# Designing a minibinder against an SRPBCC family protein

The target is an SRPBCC family protein from Halobacteria.

Target sequence: MPTFEHTIDVAAPVEHVSEFMTDPANWPRTHASISQLEITESSDDETRMDATFRVLGIGNEGEMVQRILEPDAHVEVSFESDGLSGTADYRYSESDGVTTIVEFVDYEFGDSLLDRIMEPVAKRYNERQFRHSLESSKELIEAELAENERMAAA

Starting binder sequence: SDEEDEDGGISEEQEDRNIATVTRLLKKFLKQLENSKDGKYDENLLALVRRAIKLLGPRFARAVMARFDAALAAFKARF

Co-folded model of the target and the binder:
């Protein structure tokens, strides 16, 4: 199964980073590939969702399950659709007010005729979309922290 | 990375747009093939698909075109 890993540093405490990253309401704002997200079940450590995933520019209806394996440290998101299925594993650590996120993704593309024809480019496209989503999350998290600090000083 | 391979020649943004264009046209054409009862298809759409695949650049265009040609040949063999 294809895999990739991204690492990014976010200038924010780990609790803030984890709260942002594990709130599904934020995902359509940071993941261009995710839309029409609707929470279908929720418990203390598991959230199930329906969503539309854009794969190679085409929407695929699918499901996601977020599992909090270790609060503020380890979260797994599984996703299933006709075009893309797999898991994204997020590990968080903090040093000196900076959180490091390690994103590890293990995935499969669909096996439709379209998918088989486009396979040569699909890996590059998918890795880039995940990287851009992680970068967007960093930008929004850091903006939220700056706003929170401004309001606390007032 | 944000840096382009100068030998490759296009930005990541343009590459993504080209990929989306190929995917959209290819999906439309393959759906036409799926729905075909007599083996006919739109030659203008075929030409658009082939042109779009060529825009993927030298890294990917040959491989995608070969897979597309094989799929089209398999479709024609059914009729």
């Amino acid at each position: 199964m294809p895999t990739f890993e991204h690492t990014i540093d976010v200038a924010a405490p780990v609790e803030h980073v984890s709260e942002f990253m594990t709130d599904p309401a934020n995902w359509p704002r940071t993941h261009a590939s995710i839309s029409q997200l609707e929470i279908t079940e929720s418990s203390d450590d598991e959230t199930r969702m329906d969503a539309t995933f854009r794969v190679l520019g085409i929407g695929n209806e699918g499901e996601m399950v977020q599992r909090i394996l270790e609060p503020d440290a380890h979260v797994e998101v599984s996703f299933e659709s006709d075009g893309l299925s797999g898991t994204a594993d997020y590990r968080y650590s903090e040093s000196d007010g900076v959180t490091t996120i390690v994103e590890f993704v293990d995935y499969e593309f669909g096996d439709s005729l379209l998918d088989r024809i486009m396979e040569p480019v699909a890996k590059r496209y998918n890795e880039r979309q995940f990287r851009h989503s992680l970068e967007s999350s960093k930008e929004l998290i850091e903006a939220e922290l700056a706003e929170n600090e401004r309001m606390a000083a007032a | 990375s944000d840096e382009e391979d100068e030998d490759g020649g296009i930005s990541e943004e343009q590459e993504d747009r080209n990929i989306a264009t190929v995917t959209r046209l290819l999906k439309k054409f393959l759906k036409q093939l799926e729905n075909s009862k007599d083996g006919k298809y739109d030659e203008n759409l075929l030409a658009l698909v082939r042109r779009a695949i060529k825009l993927l650049g030298p890294r990917f265009a040959r491989a995608v075109m070969a897979r597309f040609d094989a799929a089209l040949a398999a479709f024609k063999a059914r009729f």

All structures and binding effects described here are computed predictions, not measurements.

## The binder's first and third helices

The first design makes the replacement D16N in the binder's first helix. Asp16 packs against target Tyr125, forms a salt bridge with Arg128 and hydrogen-bonds to Gln129. The change is predicted to be tolerated but brings no gain, so the starting design remains the current lead. Asn16 has only a hydrogen bond to target Arg128, suggesting that a neutral polar group can suffice here.

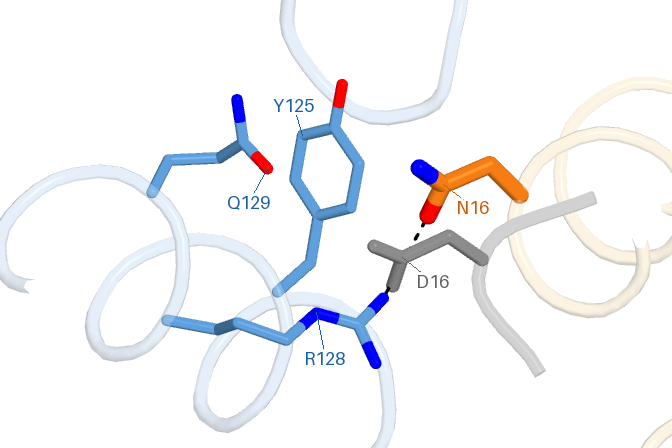
D16N beside target Tyr125, Arg128 and Gln129, with the old side chain gray, the new one orange and target residues blue. The close-ups each come from a single predicted structure, whose polar contacts are dashed; some don't hold up in repeat predictions, and the text doesn't count them.

Next comes E12D+F60Q. Binder Glu12 rests against target Arg128, while Phe60, in the third helix, lies on target Pro120, Val121 and Arg124. Predicted affinity rises, and this becomes the current lead. Asp12 still touches target Arg128, and Gln60 keeps only Val121. A polar side chain may suit this spot beside a charged arginine, but neither replacement can be credited separately.

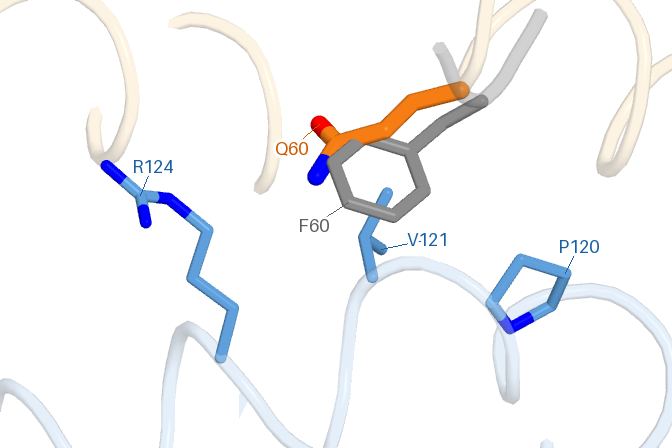
F60Q with target Pro120, Val121 and Arg124.

F68P replaces a third-helix ring that contacts target Ile117. This design is far less likely to bind, by the model, which finds no reliable arrangement for the complex. Proline lacks the backbone NH that a helix needs, so it probably distorts the helix as well as removing a hydrophobic contact.

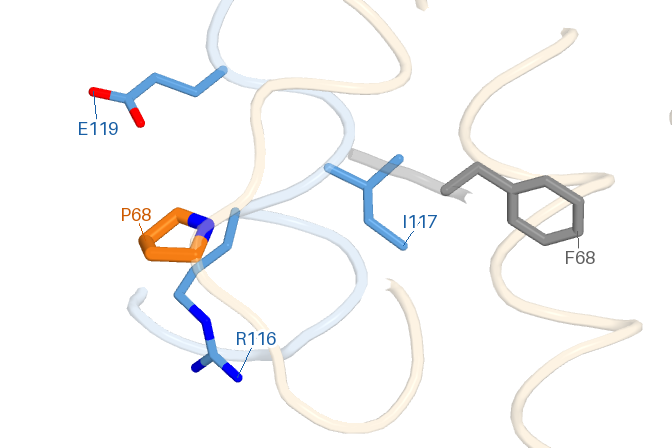
F68P overlaid on the earlier complex, near target Arg116, Ile117 and Glu119.

With Q60H, the binder exchanges the glutamine touching target Val121. Predicted affinity is essentially unchanged, and the current lead keeps Gln60. Histidine makes the same contact and, being polar and usually uncharged, plausibly fills the same role.

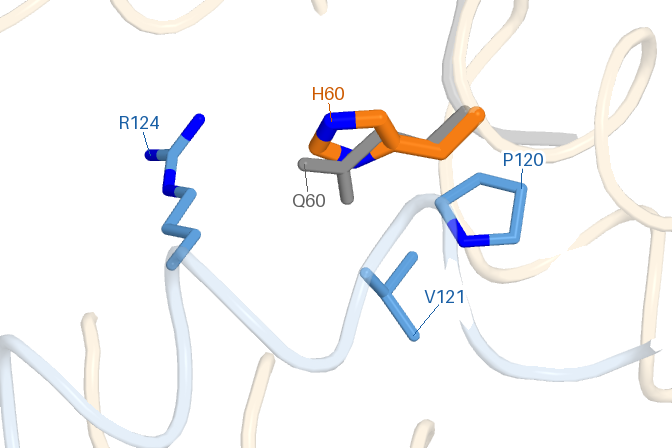
Q60H with target Pro120, Val121 and Arg124.

D16W+V64W alters both helices. Binder Asp16 engages target Tyr125, Arg128 and Gln129, and Val64 sits against target Pro120. The pair is predicted to be severely damaging, and no trustworthy complex emerges. The large rings may crowd the interface, though this design cannot separate their effects.

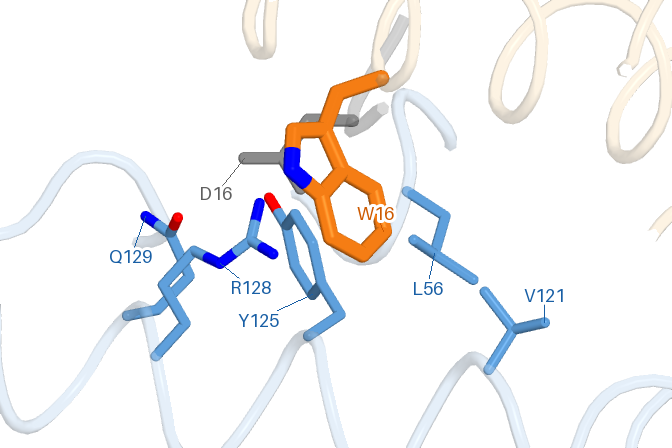
D16W with target Leu56, Val121, Tyr125, Arg128 and Gln129.

## Around target Val121 and Arg124

G57L changes a binder loop glycine that has no consistent contact with the target. The design is predicted to bind more tightly and becomes the current lead. Leu57 packs against target Arg124, and binder Asp12 gains a hydrogen bond to target His132, although binder Asp16 and Thr23 lose some packing. Leucine probably helps by covering the nonpolar stem of the arginine, and it may also stiffen the loop.

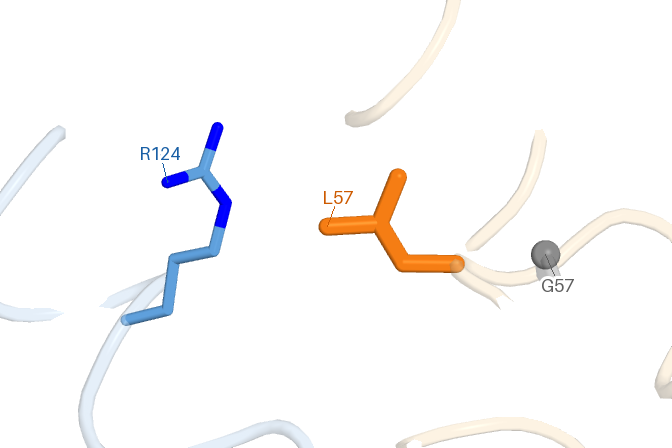
G57L with target Arg124.

In E15K+Q60L, the outgoing Glu15 forms salt bridges with target Arg124 and Arg128, and Gln60 touches target Val121. The result is a poorer predicted binder. Lys15 finds no lasting partner and binder Asp16 loses its salt bridge, while Leu60 spreads over target Pro120, Val121 and Arg124. Repulsion between lysine and the arginines is plausible, but either replacement could be responsible.

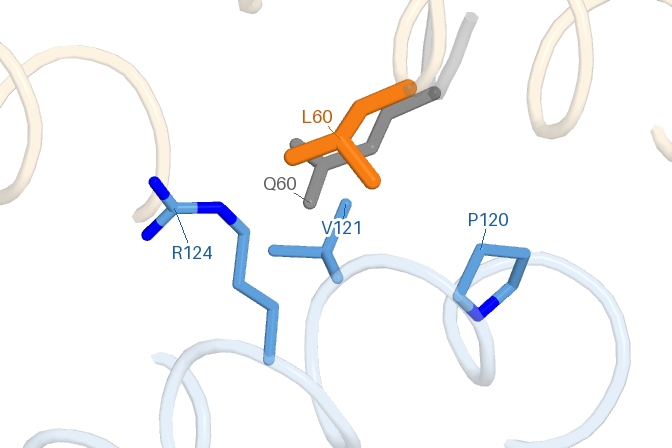
Q60L with target Pro120, Val121 and Arg124.

I19W enlarges a first-helix residue nestled among target Leu56, Val121 and Tyr125. Predicted affinity falls. Trp19 keeps those neighbors and reaches target Met118 and Ala122 too, but the polar contacts rearrange: binder Asp12 leaves His132 for the target's arginines, and Glu15 loses its bridge to Arg128. The ring may be too large to fit without shifting the helix.

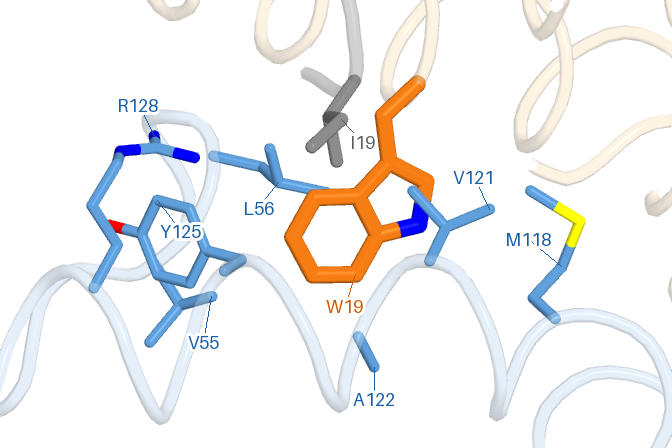
I19W among target Val55, Leu56, Met118, Val121, Ala122, Tyr125 and Arg128.

## The target's hydrophobic patch and its rim

V64A+F68K changes the binder residues lying on target Pro120 and Ile117, respectively. The model makes this design much less likely to bind. The binder docks differently, and neither new residue holds on to the target. Shrinking one hydrophobic side chain and charging another probably undermines the third helix's binding face.

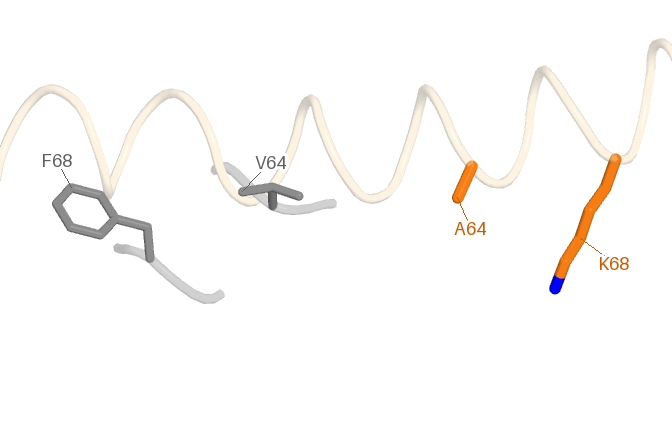
V64A+F68K, with the earlier binder superimposed on the variant.

Q60L now appears alone, replacing the glutamine against target Val121. It is predicted to bind more weakly than the current lead. Leu60 again covers target Pro120, Val121 and Arg124, but binder Val64 loses Pro120 and Asp16 loses its hydrogen bond to target Gln129. The added packing may come at its neighbors' expense. Since Q60L is costly by itself, the earlier pair does not establish a penalty for E15K.

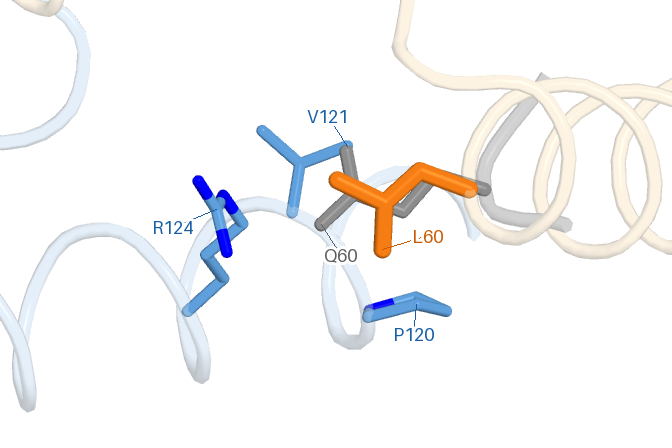
Q60L beside target Pro120, Val121 and Arg124.

D7E+A20E involves binder Asp7, a loop residue with no regular target partner, and Ala20, which only grazes target Leu56 and Gly57. The pair is predicted to be tolerated, with no advantage, and is not carried forward. Glu7 remains unengaged, while Glu20 packs against target Leu56, Gly57 and Tyr125 and hydrogen-bonds to the tyrosine. These gains may be offset by lost hydrogen bonds from binder Asp12 to target His132 and from binder Thr23 to the target Leu56 backbone.

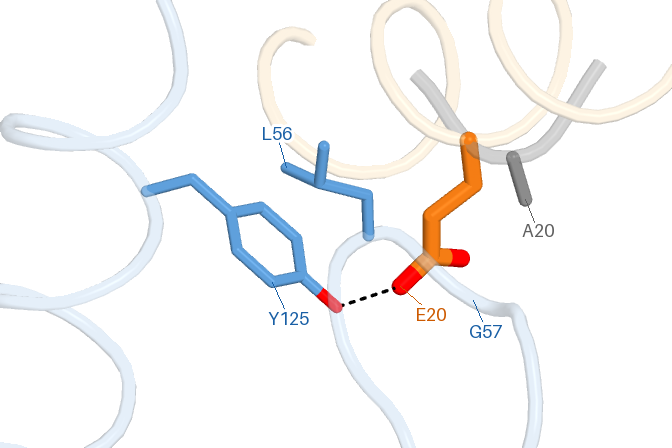
A20E with target Leu56, Gly57 and Tyr125.

Q60E puts a negative charge on the binder side chain that meets target Val121. The design is a poorer predicted binder. Glu60 keeps that contact and adds a salt bridge to target Arg124, so the contacts do not explain the decline. One possibility is that stripping water from a charge beside Val121 costs more than the bridge repays.

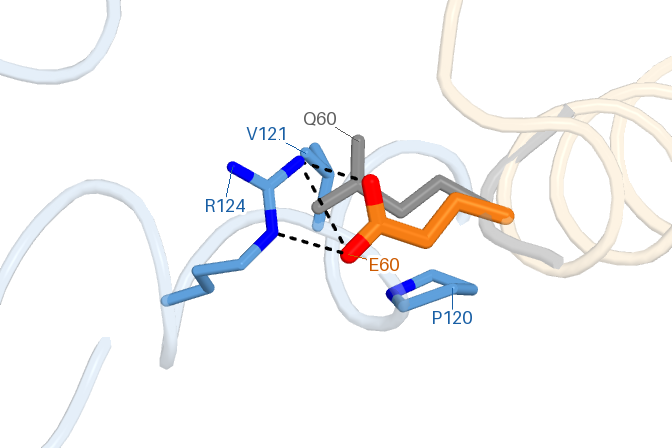
Q60E with target Pro120, Val121 and Arg124.

V22L+Q60V replaces binder Val22, which leans on target Met118, and Gln60, next to target Val121. Predicted affinity falls. Leu22 retains the methionine contact and Val60 touches target Pro120, Val121 and Arg124, but the binder's hydrogen bonds to target Gln129 and His132 disappear. This resembles Q60L, although Leu22 may contribute.

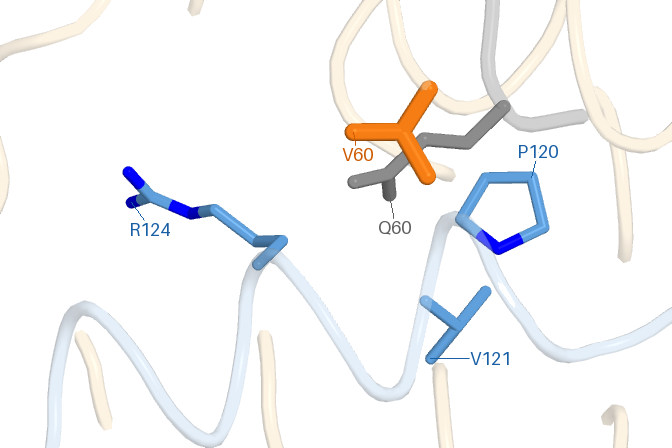
Q60V with target Pro120, Val121 and Arg124.

Q60V+A74K changes the same glutamine on target Val121, along with binder Ala74, which makes no sustained target contact. Predicted affinity drops sharply. Val60 packs as in the previous design, and Lys74 stays clear of the target. The steeper fall casts suspicion on the lysine, but it is not tested alone and the contacts offer no explanation.

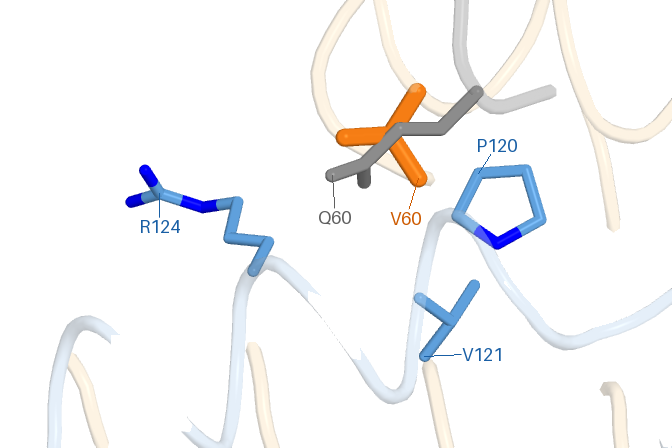
Q60V beside target Pro120, Val121 and Arg124.

## The third helix over target Ile117 and Pro120

V64W on its own replaces the binder valine resting on target Pro120. The design is predicted to bind much more weakly. Trp64 touches target Ile117, Met118, Pro120 and Val121 and hydrogen-bonds to the Ile117 backbone, while binder Val22 loses Met118 and Asp12 loses His132. The ring seems to intrude on space the first helix uses, and could by itself account for the predicted damage from D16W+V64W.

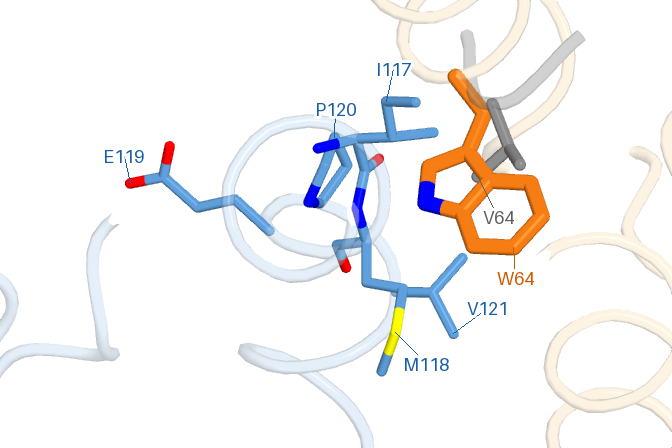
V64W with target Ile117, Met118, Glu119, Pro120 and Val121.

E15Y+R67Y replaces two charged binder residues. Glu15 pairs with target Arg124 and Arg128. Arg67 forms a salt bridge with target Glu119, hydrogen-bonds to the Arg116 backbone and lies across Ile117 and Pro120. The combination is predicted to be highly damaging, leaving no dependable model of the complex. Tyrosine cannot form these salt bridges, which likely matters, though each position's share is unknown.

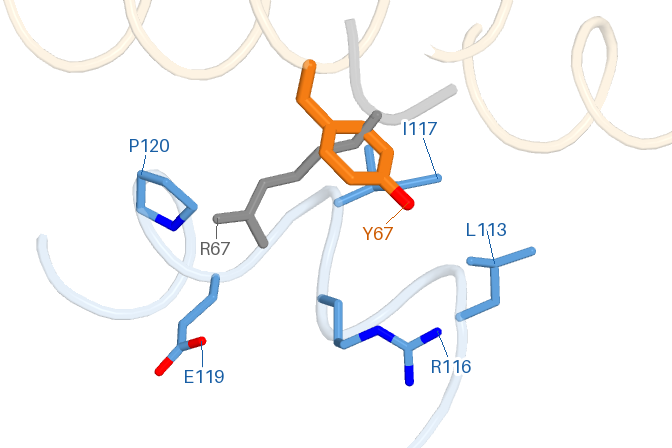
R67Y with target Leu113, Arg116, Ile117, Glu119 and Pro120.

V64F+R67E changes binder Val64, on target Pro120, and Arg67, with its links to target Arg116, Ile117, Glu119 and Pro120. This is a far poorer predicted binder, and its placement on the target is uncertain. Phe64 may crowd the interface as tryptophan appears to, and Glu67 may repel target Glu119. Either or both could be the cause.

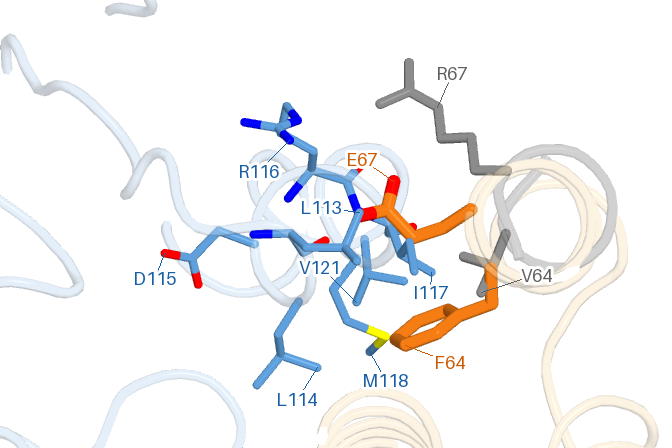
V64F+R67E overlaid on the earlier complex, near target Leu113, Leu114, Asp115, Arg116, Ile117, Met118 and Val121.

## What this target wants from a binder

The best design carries E12D+F60Q+G57L. It is predicted to bind much more tightly than the starting design, with a confidently modelled interface.

Final binder sequence: SDEEDEDGGISDEQEDRNIATVTRLLKKFLKQLENSKDGKYDENLLALVRRAIKLLLPRQARAVMARFDAALAAFKARF

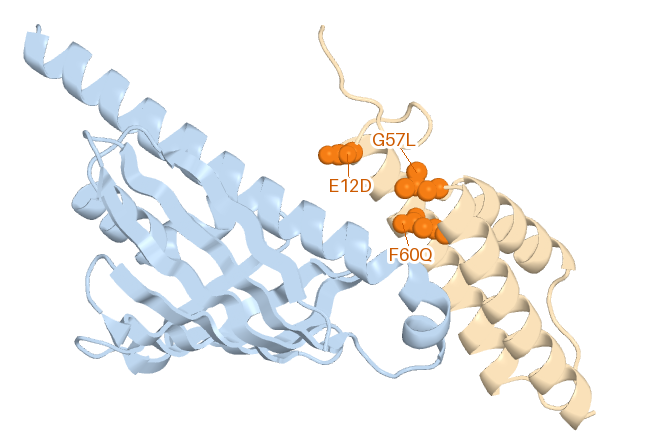
The final complex, with the target pale blue, the binder pale orange and side chains that differ from the start as orange spheres.

The predictions favor a close-fitting hydrophobic center. Binder Ile19, Val22, Leu26, Leu30, Ala63, Val64, Phe68 and Ala71 cover target Leu56 and the helical surface from Leu113 to Tyr125. Binder Thr23 hydrogen-bonds to the target Leu56 backbone, and Lys27 packs on target Leu114, though several of these positions are never varied.

At the rim, the favored design places acidic residues at binder positions 12, 15 and 16, facing target Arg124, Arg128, Gln129 and His132, with asparagine also tolerated at 16. Binder Arg67 pairs with target Glu119. The models prefer leucine to glycine at binder position 57, and neutral, polar glutamine or histidine at 60.

They disfavor tryptophan at binder positions 19 and 64, proline at 68, and leucine or glutamate at 60. Valine at 60, lysine at 68 or 74, and the loss of Glu15 or Arg67 also look risky, but appear only in paired replacements. On this surface, extra contacts often fail to raise predicted affinity, so check what each new side chain costs its neighbors.